Designing a minibinder for a phage DNA binding protein

The target, a DNA binding protein from unclassified Caudoviricetes, or possibly one domain of it: MNTITFMTRHKSYKDMQEHLSERHKQILEILENKEMTTREIAQELYKKHYTNTADVNNARPRITELESLGFVTTEKTKKCSITNKEVAVYRLTTEIEKMILENENHIPSY

The starting design, a 69-residue minibinder: SRRFEEEIDVLLRALKRRFGLLDKTLRKQRKKLLAMGPEKFESILNNPDAFRDLVKKIVAADKADKAAQ

The target site combines a helical stretch, including nonpolar I96, M99 and I100 and polar E97, N103, E104 and H106, with loops bearing T73, T74, E75, R91, T94, I107 and Y110. Every residue numbered above 69 here is the target's; the rest are the binder's.

Structures and outcomes alike come from computational prediction, and none is measured. Each step modifies the current lead, the best design so far, and is judged against it.

Step 1. Q: What is the predicted effect of K63H on binding? A: Strongly positive. On binder helix 4, K63 only grazes target S109, whereas H63 rests against Y110, and V59 gains contact with I107. Pairing two rings plausibly helps secure this target loop. The variant becomes the current lead.

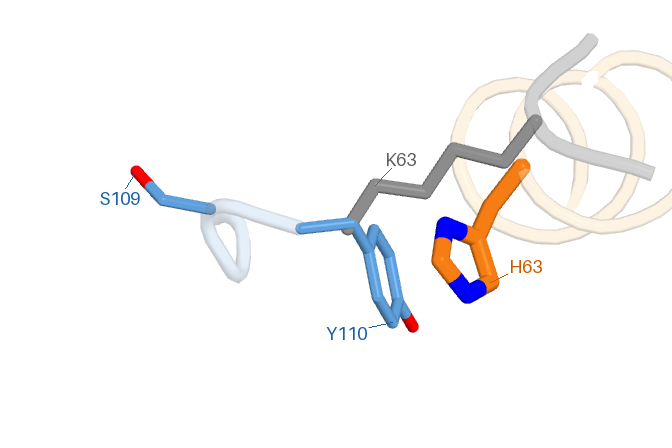
K63H near target S109 and Y110, with the old side chain gray, the new one orange and target residues blue. The close-ups each come from a single predicted structure, whose polar contacts are dashed; the discussion ignores those that don't recur across predictions.

Step 2. Q: Can I order R17K/K56D without worrying about losing binding? A: No, binding is predicted to drop. On binder helix 1, lysine keeps R17's hydrogen bonds to target T73 and the T74 backbone but loses its salt bridges to E75 and E97. D56 has no stable partner, and F19, V55 and V59 lose their packing against I107. Either substitution could be responsible.

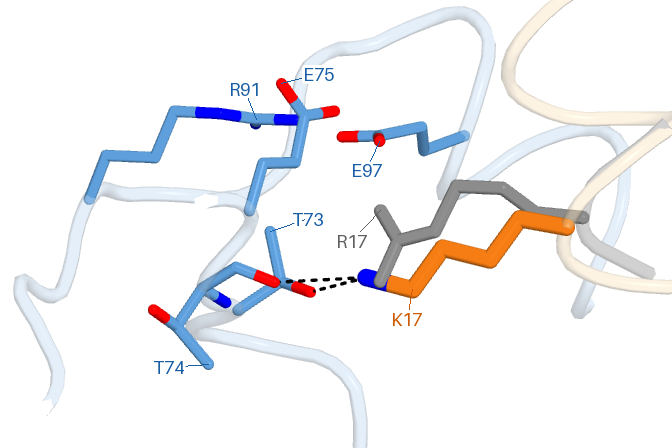
R17K with target T73, T74, E75, R91 and E97.

Step 3. Q: Is R17E/V59D predicted to strengthen or weaken binding? A: To weaken it greatly. No reliable bound arrangement emerges, so the explanation is inferred: E17 would face the acidic E75 and E97, while D59 would put a charge where valine meets target I107 and Y110.

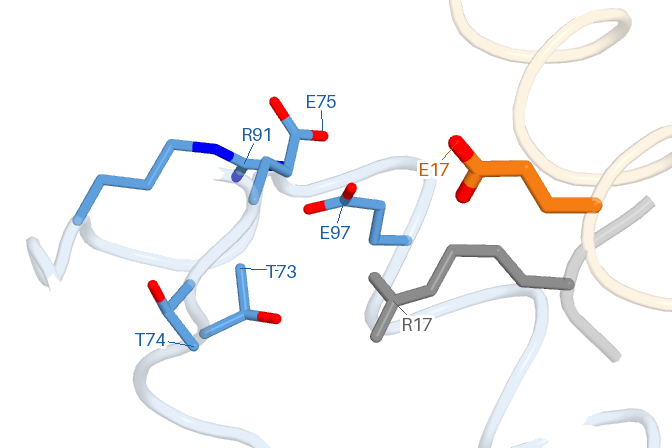
R17E with target T73, T74, E75, R91 and E97.

Step 4. Q: Does A14L/L45Y make this a better binder? A: No, a far worse one in the prediction, with no dependable placement on the target. In the current lead, A14 brushes E97 and I100, and L45, on helix 3, lies against M99. Both replacements are larger, so crowding is a possible cause.

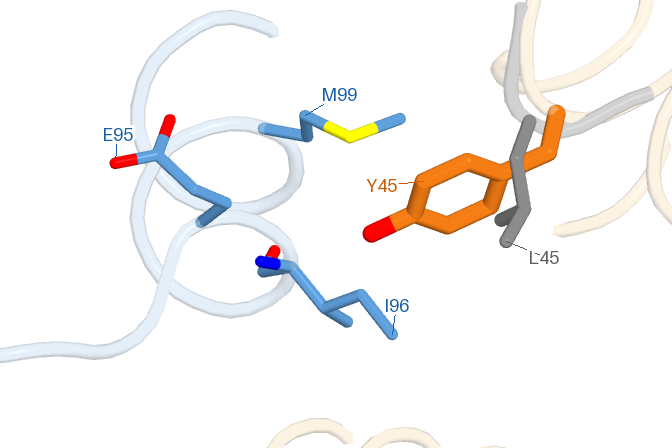
L45Y, overlaid on the earlier design's pose, with target E95, I96 and M99.

Step 5. Q: What is the computed effect of R52K/K56R on binding? A: Negative. On binder helix 4, K52 stays against target H106 but gives up arginine's hydrogen bond and packing with N103. R56 improves on lysine's glancing contacts, bonding to the H106 backbone and meeting I107. The loss at N103 may outweigh those gains.

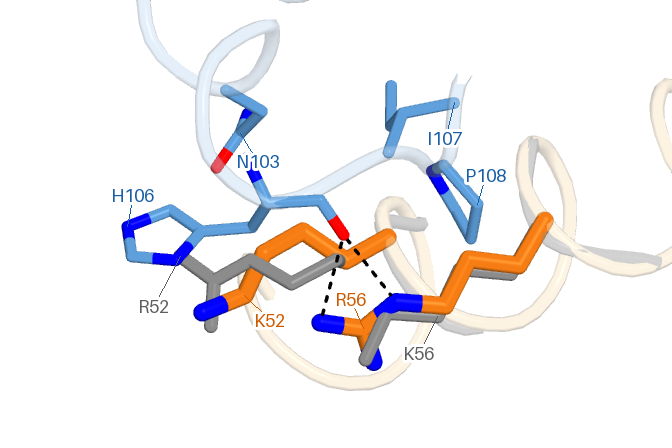
R52K/K56R with target N103, H106, I107 and P108.

Step 6. Q: Can I order V59I and expect to keep binding strength? A: No, predicted binding falls. Both side chains sit against target I107 and Y110, so the contacts do not explain the cost of the extra carbon.

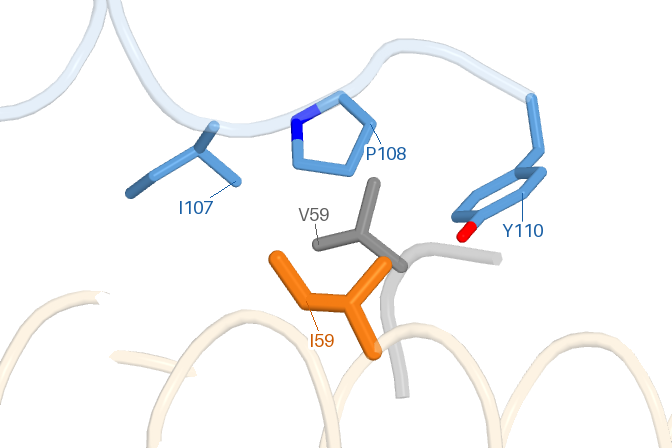
V59I with target I107, P108 and Y110.

Step 7. Q: Is L45F expected to strengthen or weaken binding? A: To weaken it. Phenylalanine retains leucine's contact with target M99 and also reaches I96. The rigid ring perhaps fits less comfortably despite touching more of the target.

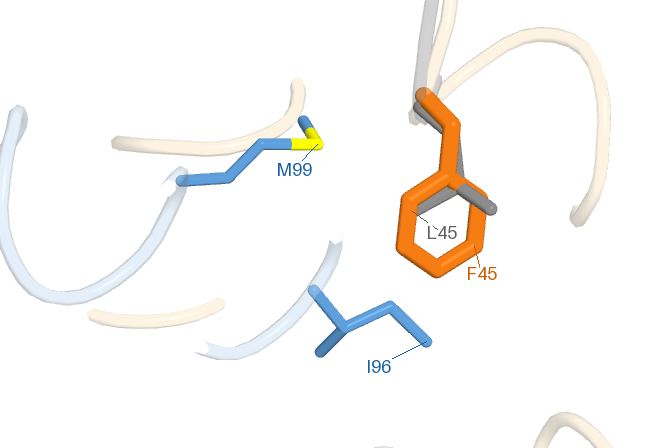
L45F beside target I96 and M99.

Step 8. Q: Does L15E/F51Y improve the binder? A: No, it is predicted to be much worse, and its docking is uncertain. Binder L15 covers target I100, and F51 covers M99 and I100. Burying a charge or a hydroxyl in this greasy patch probably sacrifices favorable interactions with water.

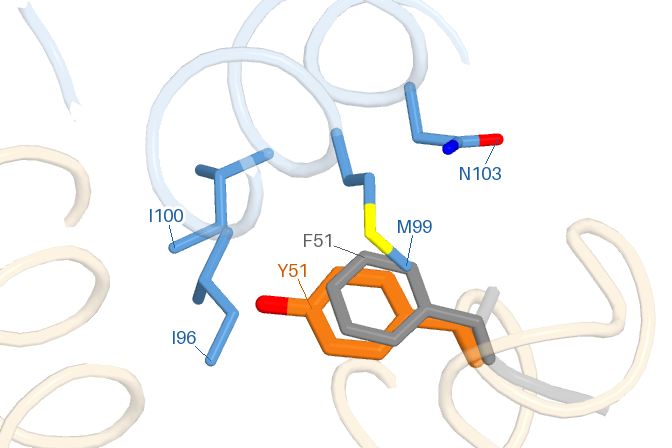
F51Y, overlaid on the earlier design's pose, with target I96, M99, I100 and N103.

Step 9. Q: What is the modelled effect of E7N/V55M on binding? A: Positive. N7 settles against target I96, which E7 only skims. M55 keeps valine's contact with I107 and extends to I100 and N103. Removing a charge beside a nonpolar residue and adding flexible reach could each help. Both substitutions join the current lead.

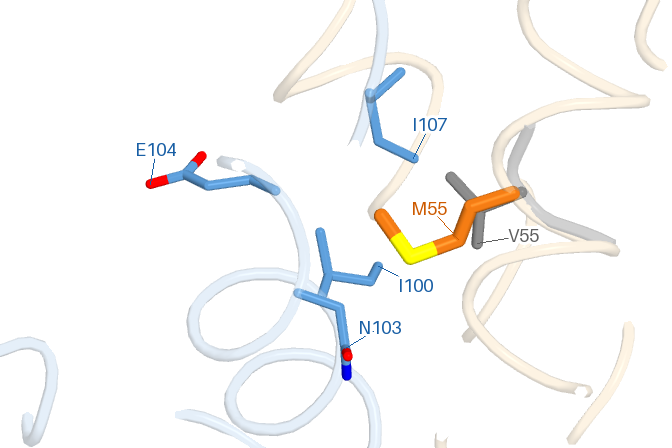
V55M with target I100, N103, E104 and I107.

Step 10. Q: Can I order L11P/A14V without risking binding? A: No, binding is expected to drop sharply, and no trustworthy complex emerges. L11 lies across target I96 and I100; proline likely removes that packing and distorts binder helix 1. Valine may also crowd the spot where A14 approaches E97 and I100.

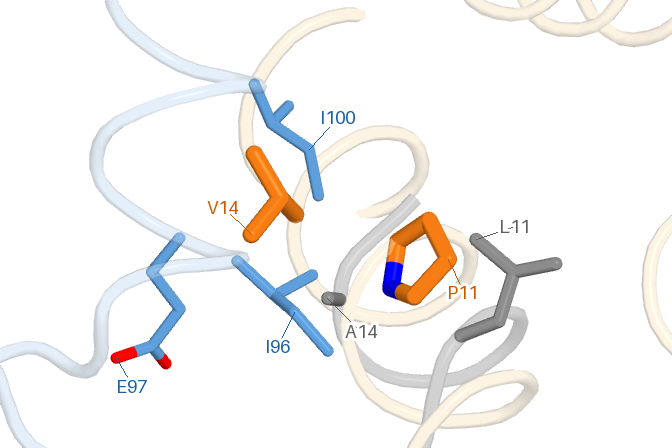
L11P/A14V with target I96, E97 and I100.

Step 11. Q: Is L45V/R52T predicted to strengthen or weaken binding? A: To weaken it greatly. V45 still meets target M99, and T52 still meets H106, but arginine's hydrogen bond and packing with N103 disappear. This echoes step 5, although shortening L45 may contribute too.

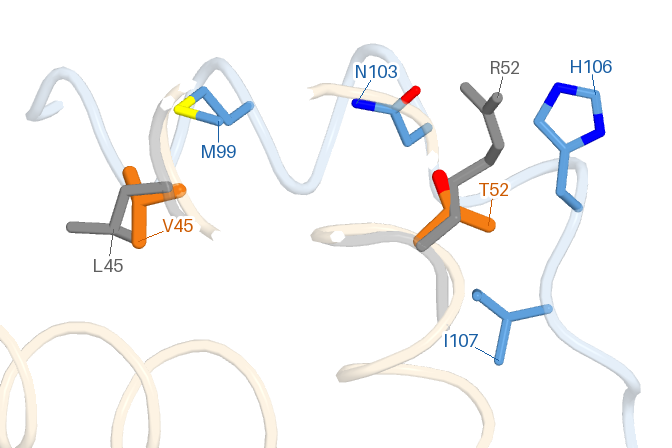
L45V/R52T with target M99, N103, H106 and I107.

Step 12. Q: Does V10I/R18K make this a better binder? A: Yes, according to the prediction. I10 adds target T94 to valine's contact with I96. K18 preserves arginine's salt bridge to E104 and also lies against that residue. Closer packing along binder helix 1 may explain the gain, and both substitutions carry forward.

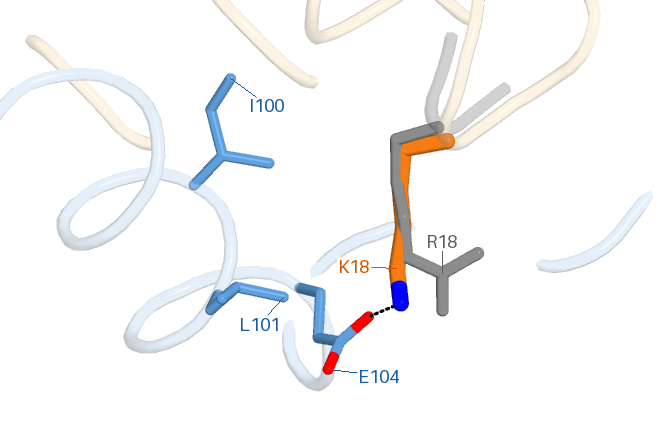
R18K with target I100, L101 and E104.

Step 13. Q: How does R13H/F19Y affect predicted binding? A: Positively. H13 replaces a salt bridge to target E75 with a hydrogen bond, Y19 keeps phenylalanine's contact with I107, and K18 now reaches I100. The contacts single out no clear cause. The pair enters the current lead.

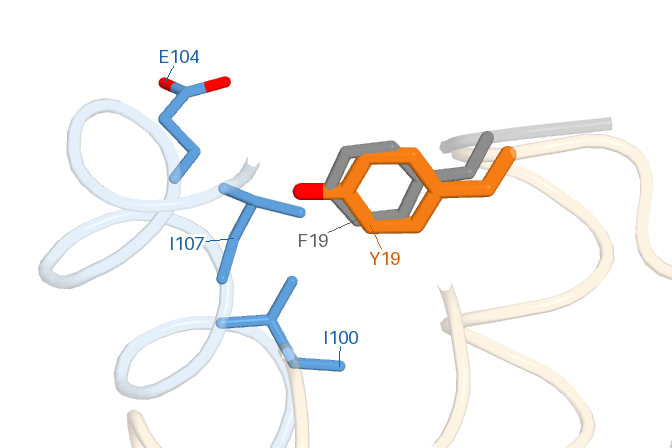
F19Y with target I100, E104 and I107.

Step 14. Q: Can I order L15M/H63L without worrying about binding? A: No, modelled binding declines. Positions 15 and 63 still meet target I100 and Y110 respectively, and F51 even gains N103. Contacts leave the decline unexplained, though leucine may match Y110 less well than a ring does.

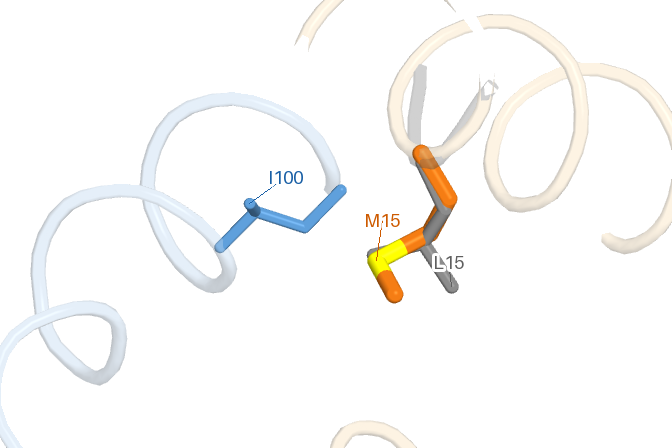
L15M beside target I100.

Step 15. Q: Is L11F/H13R predicted to strengthen or weaken binding? A: To weaken it. F11 touches target I96 and I100 as leucine does, while R13 trades histidine's hydrogen bond for packing and a salt bridge with E75. Phenylalanine may be too bulky, or histidine preferable at 13; the pair cannot tell us which.

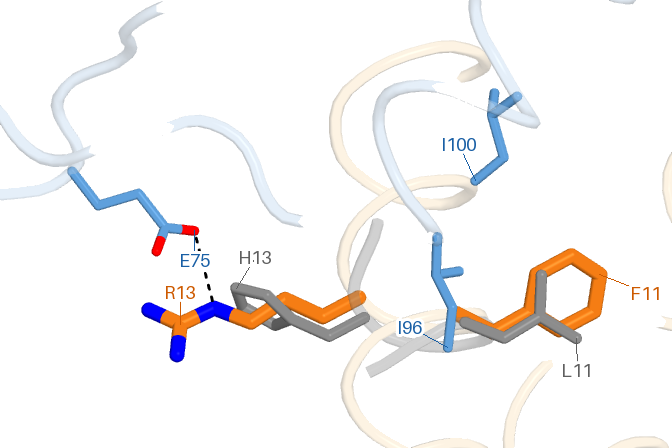
L11F/H13R with target E75, I96 and I100.

Step 16. Q: Does A14L alone make a better binder? A: No, the prediction is far worse. Where alanine lightly touches target E97 and I100, leucine presses on both and on I96. Meanwhile I10 loses T94, and R17 loses its hydrogen bond to T73. The added bulk seems to displace binder helix 1, which could also account for step 4.

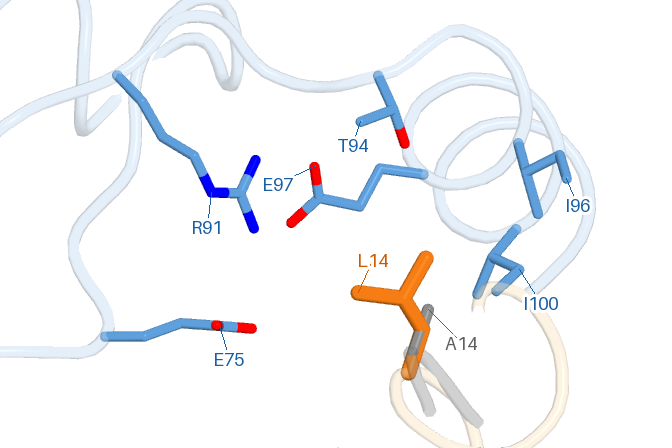
A14L with target E75, R91, T94, I96, E97 and I100.

Step 17. Q: What is the predicted effect of I10V/L15V on binding? A: Negative. V10 retains target T94 and I96, so that T94 contact does not require isoleucine. V15 scarcely reaches leucine's partner I100, while M55 loses N103 and K56 loses H106. The shorter side chains may loosen the surrounding interface.

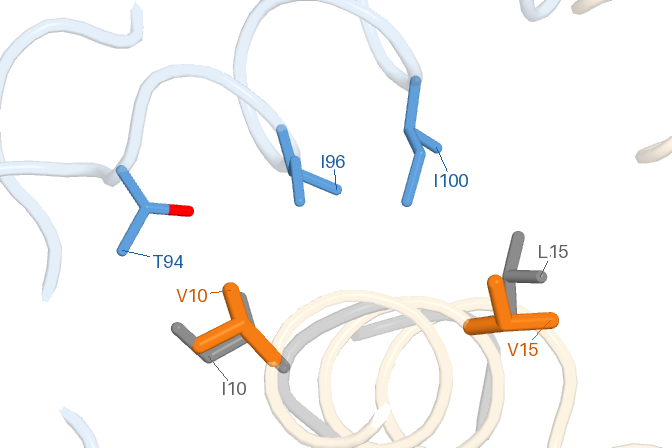
I10V/L15V with target T94, I96 and I100.

The best design comes from step 13. It carries E7N/V10I/R13H/R18K/F19Y/V55M/K63H, has a confidently modelled interface, and is predicted to bind far better than the start.

Its sequence: SRRFEENIDILLHALKRKYGLLDKTLRKQRKKLLAMGPEKFESILNNPDAFRDLMKKIVAADHADKAAQ

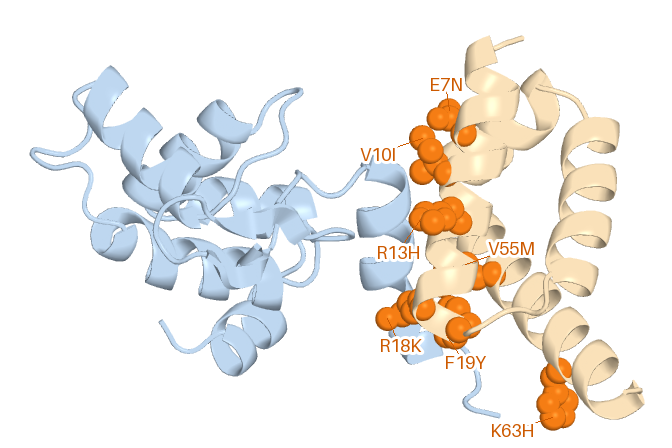
The final complex, with the target pale blue, the binder pale orange and side chains that differ from the start as orange spheres.

The predictions favor closely fitted nonpolar side chains over target I96, M99 and I100: binder I10, L11, L15, L45 and F51, with a small alanine at 14. Against target I107 and Y110, they favor Y19, flexible M55, compact V59 and the ring of H63. Only K63H shows its benefit alone; N7, I10, H13, K18, Y19 and M55 arrive in pairs.

Around this core, the favored designs match the target's polar groups, with R17 for T73, T74, E75 and E97, R52 for N103 and H106, a hydrogen-bonding H13 for E75, and a positive charge at 18 for E104. The predictions argue against extra bulk at binder positions 14, 45 and 59. On the less direct evidence of paired substitutions, they also discourage acidic residues at 15, 17, 56 or 59, proline at 11, and shortening L15 or R52.